Side-chain swaps in a minibinder against integration host factor subunit beta

The target was integration host factor subunit beta from Bacteroidota.

Target sequence: MRKADLATAISEESGIPKADVLVTLELFFKEVKKTLSEGENVYIRGFGSFVVKERAAKTGRNIKDGTPVKIPACHVPHFKPAAAFKEQVKKGMKKNSGKGQKKRKRT

Starting binder sequence: YDSEEDEEELRFLRRLARRFARSRRRSILEAALYIILNLMEDGGNPEIVKEVTDIFAEAMKKIS

Computed backbone of the complex, before any changes:
């Protein structure tokens, strides 16, 4: 499912024009990325949180001569689902377990 | 009960509302509120849900 498919589903459910939904989705995710880039987390209770995790710097080695090569510390985005989100997925998978059933996602 | 996460959530949502208000389009503000409330569903803090609704309603009033 792509961003445009999400916009179609939301548009059909809400009655809001798809073009406006798409712009809204783009701005929402752009703001999430900006907030994380500033070192702040994004919490949406009931859904989950977008957080920044730090991976430490480490030293690798040049295979050719064995000299140290620095691998710098970095920060990575991470998503932590809310308990309700996890339960909804678990319940949905339980109903479909072992069937191989393909369902088209609509919201 | 309130937490630091609730304060950060409100701070993000206020920034988001200001960002969407710059569009000067009611339908974009309506779409944003619709999406946010649906993400929160029954898991959202009722006080934050009310605050978000008030923030977006206020932004919509400023658009002609």
């Amino acid at each position: 499912m792509r961003k445009a498919d999400l916009a179609t589903a939301i548009s059909e459910e809400s009655g809001i024009p798809k073009a406006d939904v798409l712009v809204t989705l783009e701005l929402f995710f752009k703001e999430v990325k900006k907030t994380l880039s500033e070192g702040e987390n994004v919490y949406i209770r009931g859904f989950g949180s977008f957080v920044v995790k730090e991976r430490a710097a480490k030293t690798g080695r040049n295979i050719k001569d064995g000299t140290p090569v620095k691998i710098p510390a970095c920060h990575v985005p991470h998503f932590k689902p809310a308990a309700a989100f996890k339960e909804q997925v678990k319940k949905g998978m339980k109903k479909n377990s072992g069937k191989g059933q393909k369902k088209r996602k609509r919201t | 009960y309130d937490s630091e996460e609730d304060e950060e959530e409100l701070r993000f949502l206020r920034r988001l509302a200001r960002r969407f208000a710059r569009s000067r389009r009611r339908s974009i503000l309506e779409a944003a509120l619709y999406i946010i409330l649906n993400l929160m569903e029954d898991g959202g803090n009722p006080e934050i849900v009310k605050e978000v609704t008030d923030i977006f309603a206020e932004a919509m009033k400023k658009i002609s």

Nothing here was measured; every structure and outcome is a prediction.

1. The first design, Arg25His + Ile28Gln + Gly44Asp, ranked worse than the starting binder, which remained the working design. Arg25 had formed a salt bridge with target Asp20, Ile28 had rested against target Asp20 and Val23, and Gly44 had grazed target Arg45 and Gly46. The variant could not be placed reliably, so the loss of a charge pair and a nonpolar contact was only a plausible explanation.

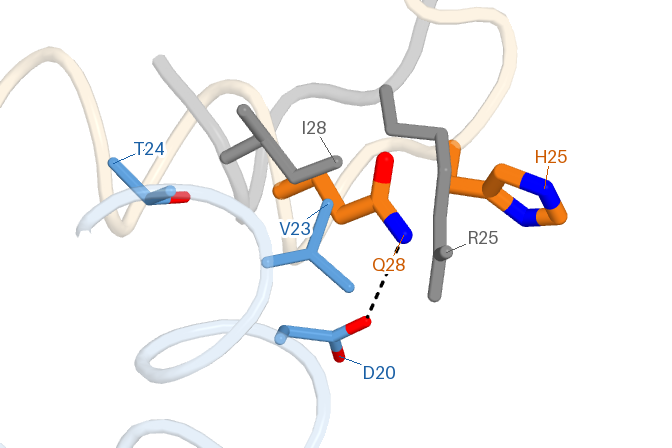
Ile28Gln and Arg25His near target Asp20, Val23 and Thr24, with old side chains gray, new ones orange and target residues blue. In every panel, a dashed line is a polar contact in that particular model; the text counts only contacts that most of the models share.

2. Glu9Ile + Ser27Lys was predicted to diminish binding sharply. Glu9, in the binder's first helix, had lain against target Tyr43 and Ile44 and hydrogen-bonded to the backbone of target Arg45. Ser27, in the second helix, had hydrogen-bonded to target Asp20. Isoleucine has no polar side-chain group and lysine is much longer than serine, so both bonds may have gone, but the new geometry was uncertain.

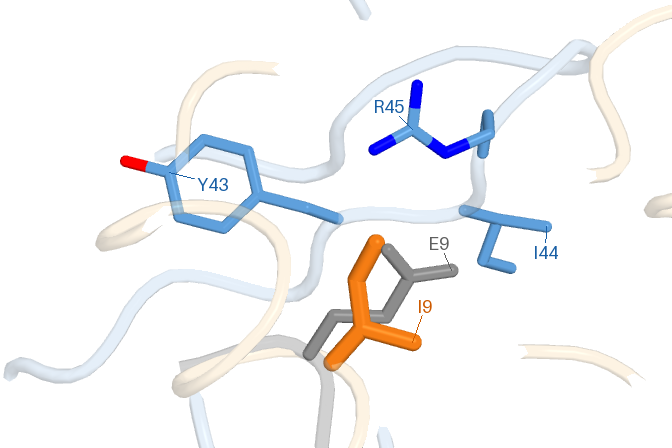
Glu9Ile beside target Tyr43, Ile44 and Arg45.

3. Tyr34Phe was predicted to be neutral and was not kept. This second-helix ring still sat against target Ile10 and Ser14, and it touched target Glu13 where the hydroxyl had made a hydrogen bond, suggesting that the bond was dispensable. Elsewhere, binder Ala31 reached target Val21, while binder Arg11 lost its salt bridge to target Glu40.

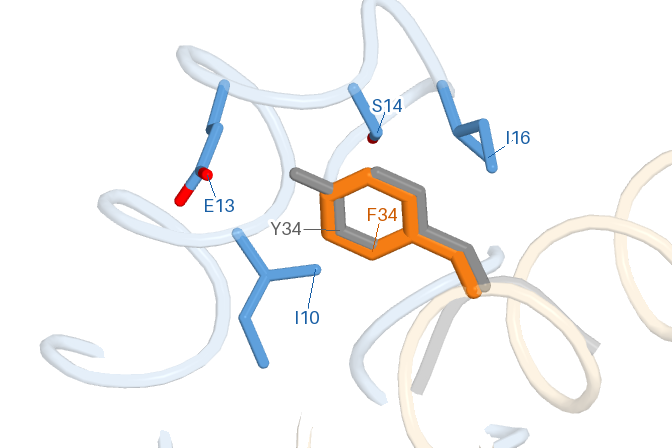
Tyr34Phe among target Ile10, Glu13, Ser14 and Ile16.

4. Asp2Gln + Asp42Asn + Gly43Ser ranked better and became the working design. Binder positions 2 and 42 made no persistent contact before or after, but in the loop following the second helix, Ser43 settled against target Arg45, which glycine had only brushed. That arginine also gained a salt bridge with binder Glu9 and a contact with binder Ile48. Enclosing it more fully may have helped, though no single swap could be credited.

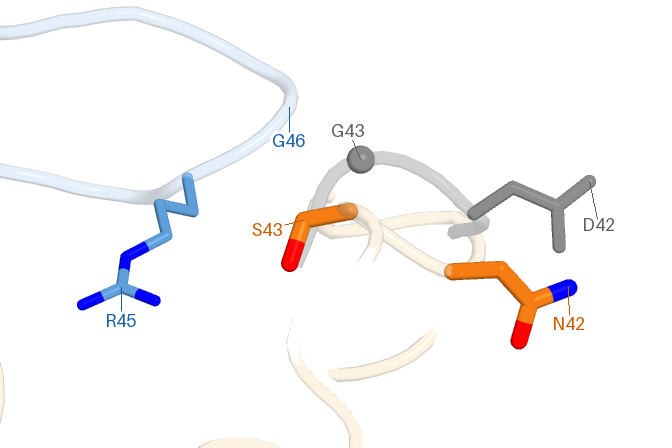
Asp42Asn and Gly43Ser near target Arg45 and Gly46.

5. Met40Leu, in the second helix, gave a far poorer predicted binder. Methionine had reached target Ile44, whereas leucine found no lasting partner. Despite some gains elsewhere, binder Ile35 lost target Ile10 and binder Leu39 lost target Phe47. The shorter, branched side chain may have changed how the helix sat on these hydrophobic residues.

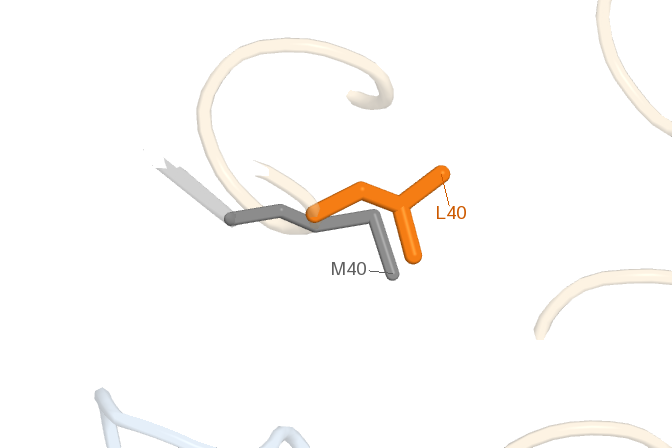
Met40Leu, with the old binder laid onto the new pose and no target residue close enough to draw.

6. Arg15Leu was computed to be strongly unfavorable. From the first helix, arginine had made salt bridges with target Glu31, Glu38 and Glu40 and a hydrogen bond with target Thr35. Leucine merely skimmed target Glu31 and Thr35, presumably depriving this acidic patch of an important countercharge.

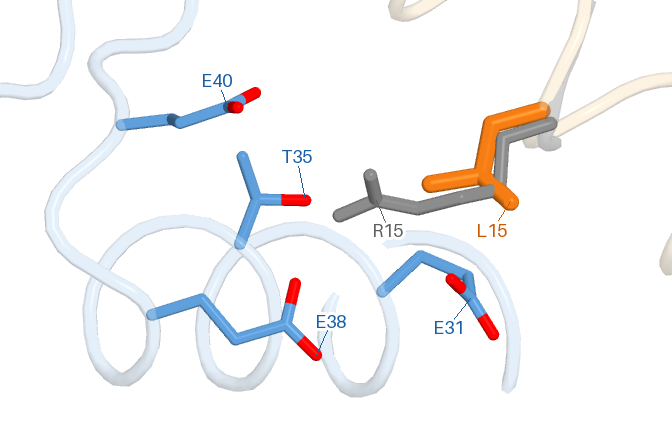
Arg15Leu facing target Glu31, Thr35, Glu38 and Glu40.

7. With Ser43Thr, the design ranked worse. The loop residue traded its contact with target Arg45 for one with target Gly46, including a hydrogen bond to that residue's backbone, and binder Phe20 lost target Phe28. The new bond apparently did not make up for those losses.

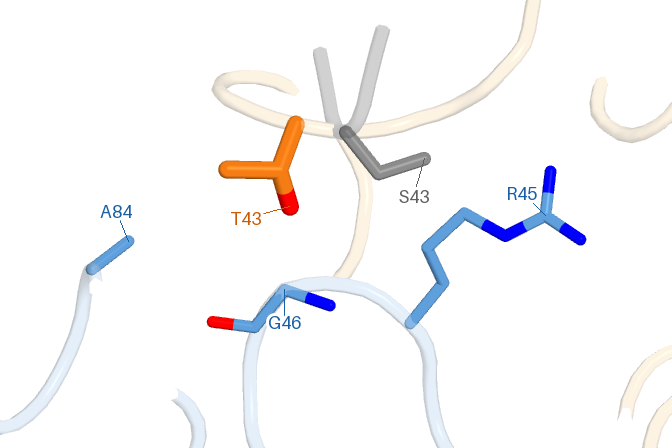
Ser43Thr near target Arg45, Gly46 and Ala84.

8. Ile28Tyr was predicted to be highly deleterious. Tyrosine still touched target Asp20 and Val23, but the position's backbone hydrogen bond to target Thr24 disappeared. Contacts shifted along the second helix, with binder Ala31 leaving target Val21 and binder Tyr34 losing its hydrogen bond to target Glu13. The ring may have been too bulky to fit without moving the helix.

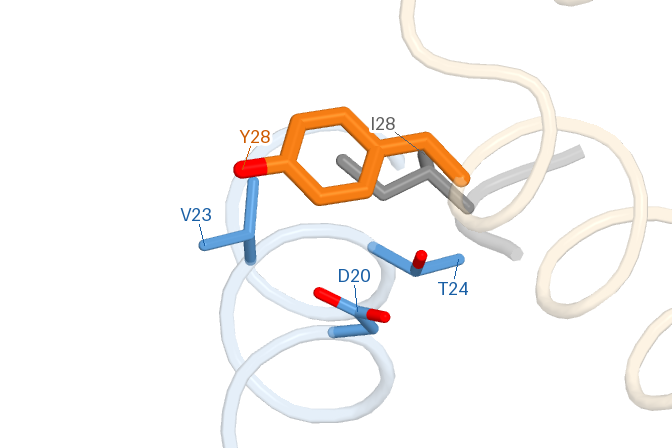
Ile28Tyr beside target Asp20, Val23 and Thr24.

9. Glu5Trp + Glu9Tyr + Arg15Asp ranked far worse, and no trustworthy complex emerged. Both glutamates had leaned on target Tyr43, and Glu9 had held target Arg45 by backbone and side chain. Aspartate at binder position 15 would face the target glutamates that arginine had paired with, making repulsion likely, but its effect could not be separated from that of the added rings.

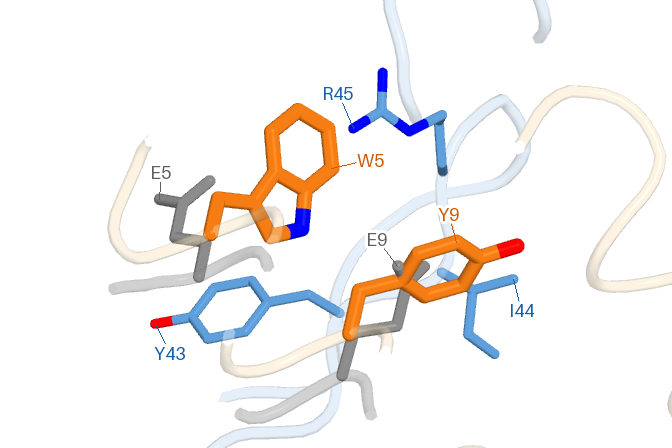
Glu9Tyr and Glu5Trp near target Tyr43, Ile44 and Arg45.

10. Arg11Lys + Tyr34Phe was predicted to boost binding, and both swaps entered the working design. Arg11, in the first helix, had by then no stable partner, whereas lysine formed a salt bridge with target Glu40. Phe34 stayed against target Ile10, Glu13 and Ser14 without the hydrogen bond. Since Tyr34Phe alone had been neutral, lysine seemed the likelier contributor, although that comparison involved an earlier background.

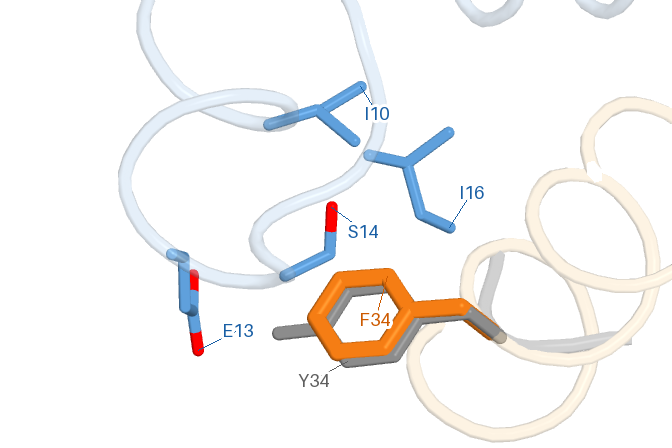
Tyr34Phe alongside target Ile10, Glu13, Ser14 and Ile16.

11. Phe20Glu produced a much poorer predicted binder, with no dependable placement on the target. The first-helix phenylalanine had covered target Thr24, Leu27 and Phe28. A carboxylate is costly to bury against such a largely nonpolar surface, which probably compounded the loss of the ring.

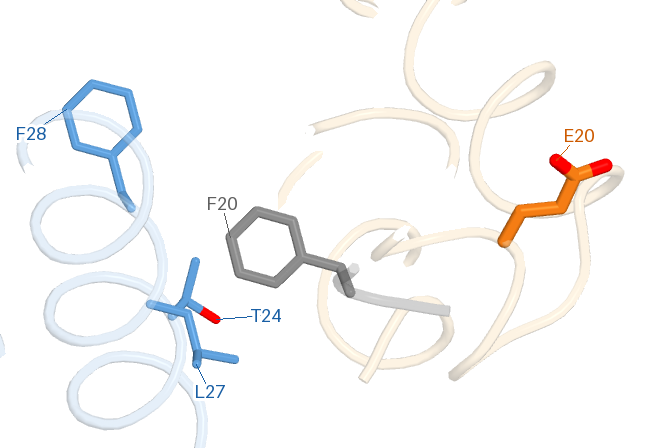
Phe20Glu, with the variant laid onto the earlier design's pose, near target Thr24, Leu27 and Phe28.

12. Glu9Gln + Met40Asp was computed to be very unfavorable. Gln9 kept the contact with target Tyr43 and the hydrogen bond to the backbone of target Arg45, but lost the salt bridge. Asp40 lay against target Arg45 and Gly46 instead of target Ile44, and binder Asp6 and Ile48 both let go of that arginine. The missing charge, the missing hydrophobic contact or both could have been responsible.

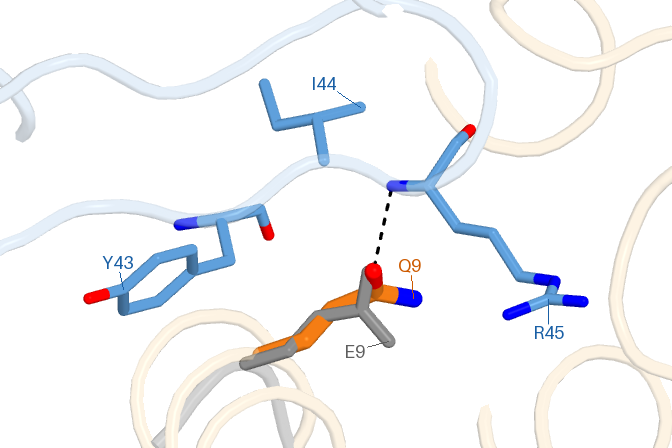
Glu9Gln beside target Tyr43, Ile44 and Arg45.

13. The design carrying Ser3Glu + Ile28Val + Asn45Ser ranked much worse. Binder position 3 stayed off the interface, and Ser45 gave up a faint contact with target Arg45. Val28 retained target Asp20 and the backbone hydrogen bond to target Thr24 but no longer reached target Val23, while binder Met40 moved from target Ile44 to target Arg45. Reduced hydrophobic contact may have mattered, though these modest changes did not fully explain so large a drop.

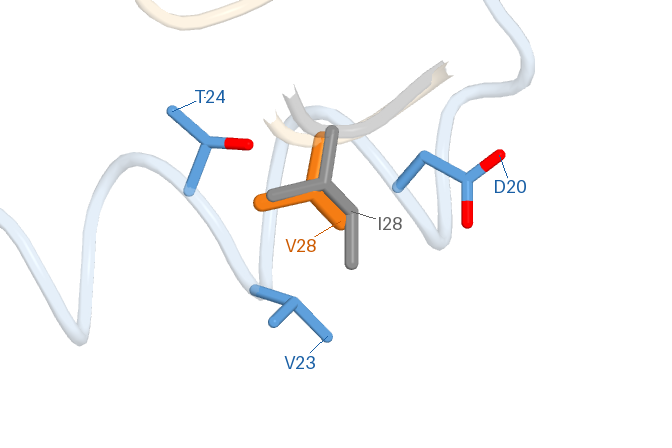
Ile28Val near target Asp20, Val23 and Thr24.

14. Glu9Met + Phe34Met + Ile35Arg was predicted to diminish binding severely, and its bound arrangement was unresolved. The swaps removed the carboxylate that had held target Arg45 and the ring that had covered target Ile10, Glu13 and Ser14. They also put a charge where Ile35 had nestled against target Ile10 and Leu25. Any of these could have contributed.

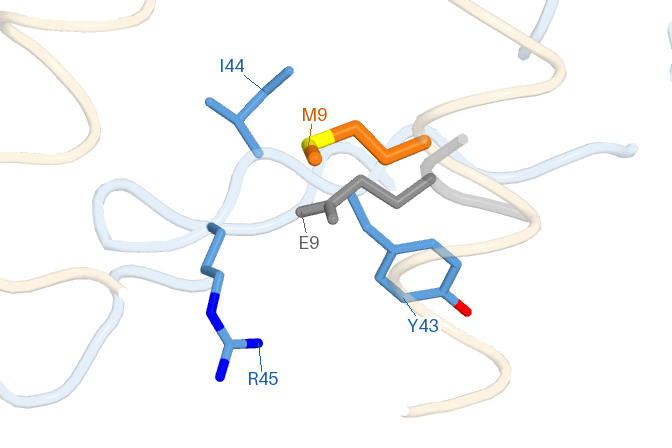
Glu9Met next to target Tyr43, Ile44 and Arg45.

15. Asn42Leu was predicted to be strongly deleterious. The loop asparagine had made only glancing contact with target Gly46, Ala84 and Gln88. Leucine lay against target Arg45 instead, while binder Asp6 lost that arginine and binder Glu5 lost target Tyr43. A nonpolar side chain here may have disturbed the first helix's hold on this region.

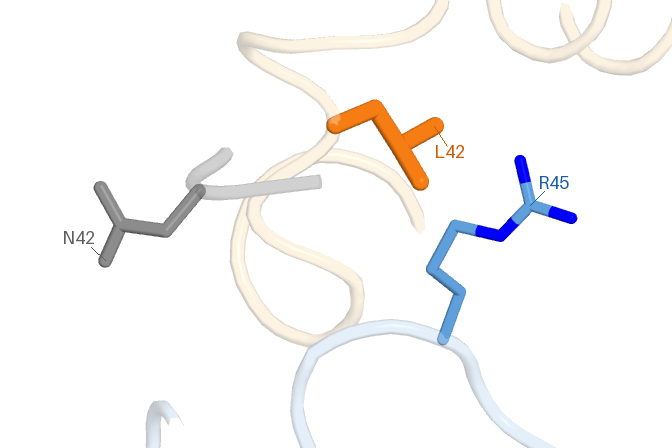
Asn42Leu near target Arg45, with the old binder laid onto the new pose.

16. Ile48Leu, in the third helix, ranked better and was carried forward. Either side chain touched target Arg45, but with leucine, binder Ser43 added a backbone hydrogen bond to that arginine and binder Asn45 closed against it. Binder Arg15 also gained a hydrogen bond to target Thr35. A snugger fit of the loop may have outweighed the losses at target Arg45, namely its packing with binder Asp6 and its salt bridge with binder Glu9.

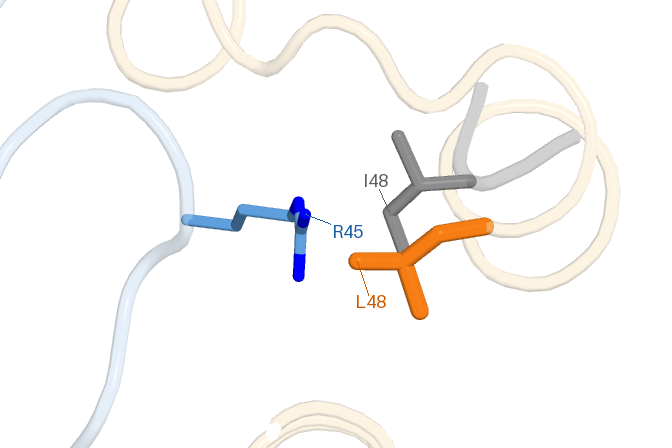
Ile48Leu beside target Arg45.

The best design overall carried Asp2Gln + Arg11Lys + Tyr34Phe + Asp42Asn + Gly43Ser + Ile48Leu. It ranked far better than the starting binder, and its interface was predicted with confidence.

Final binder sequence: YQSEEDEEELKFLRRLARRFARSRRRSILEAALFIILNLMENSGNPELVKEVTDIFAEAMKKIS

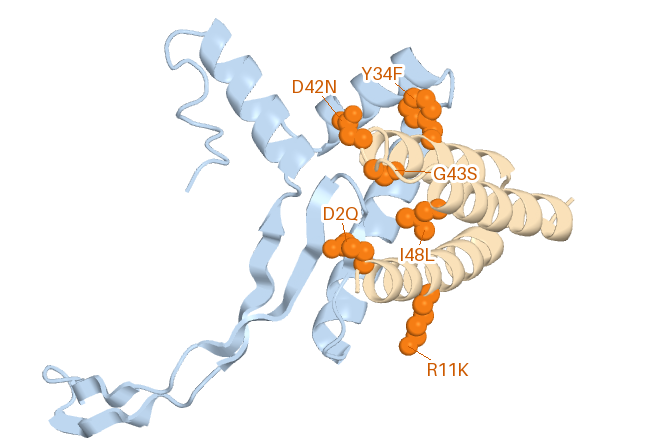
The whole final complex, with the target pale blue, the binder pale orange and side chains that differ from the start as orange spheres.

The predictions favored a binder with a closely fitted hydrophobic center: Phe20 over target Leu27 and Phe28, Ile28 against target Val23, an aromatic ring at position 34 and Ile35 beside target Ile10 and Leu25. Methionine was preferred at binder position 40, although it lacked a persistent contact in the final complex. Binder Phe12, Leu16 and Leu39 also covered nonpolar target residues but were never varied.

Around that center, the predictions favored positive side chains at binder positions 11 and 15, facing target Glu40 and Glu31, and glutamate at position 9, bonded to the backbone of target Arg45, though Glu9 was only ever replaced alongside other swaps. They also favored small polar loop residues at binder positions 42, 43 and 45, with Leu48 helping to enclose that arginine. They argued against putting charges into the hydrophobic center, removing the charge at position 15, resizing position 28 or making position 42 nonpolar. Even conservative swaps such as Met40Leu and Ser43Thr were computed to be unfavorable, suggesting that this target demands the matching shape as well as the matching chemistry.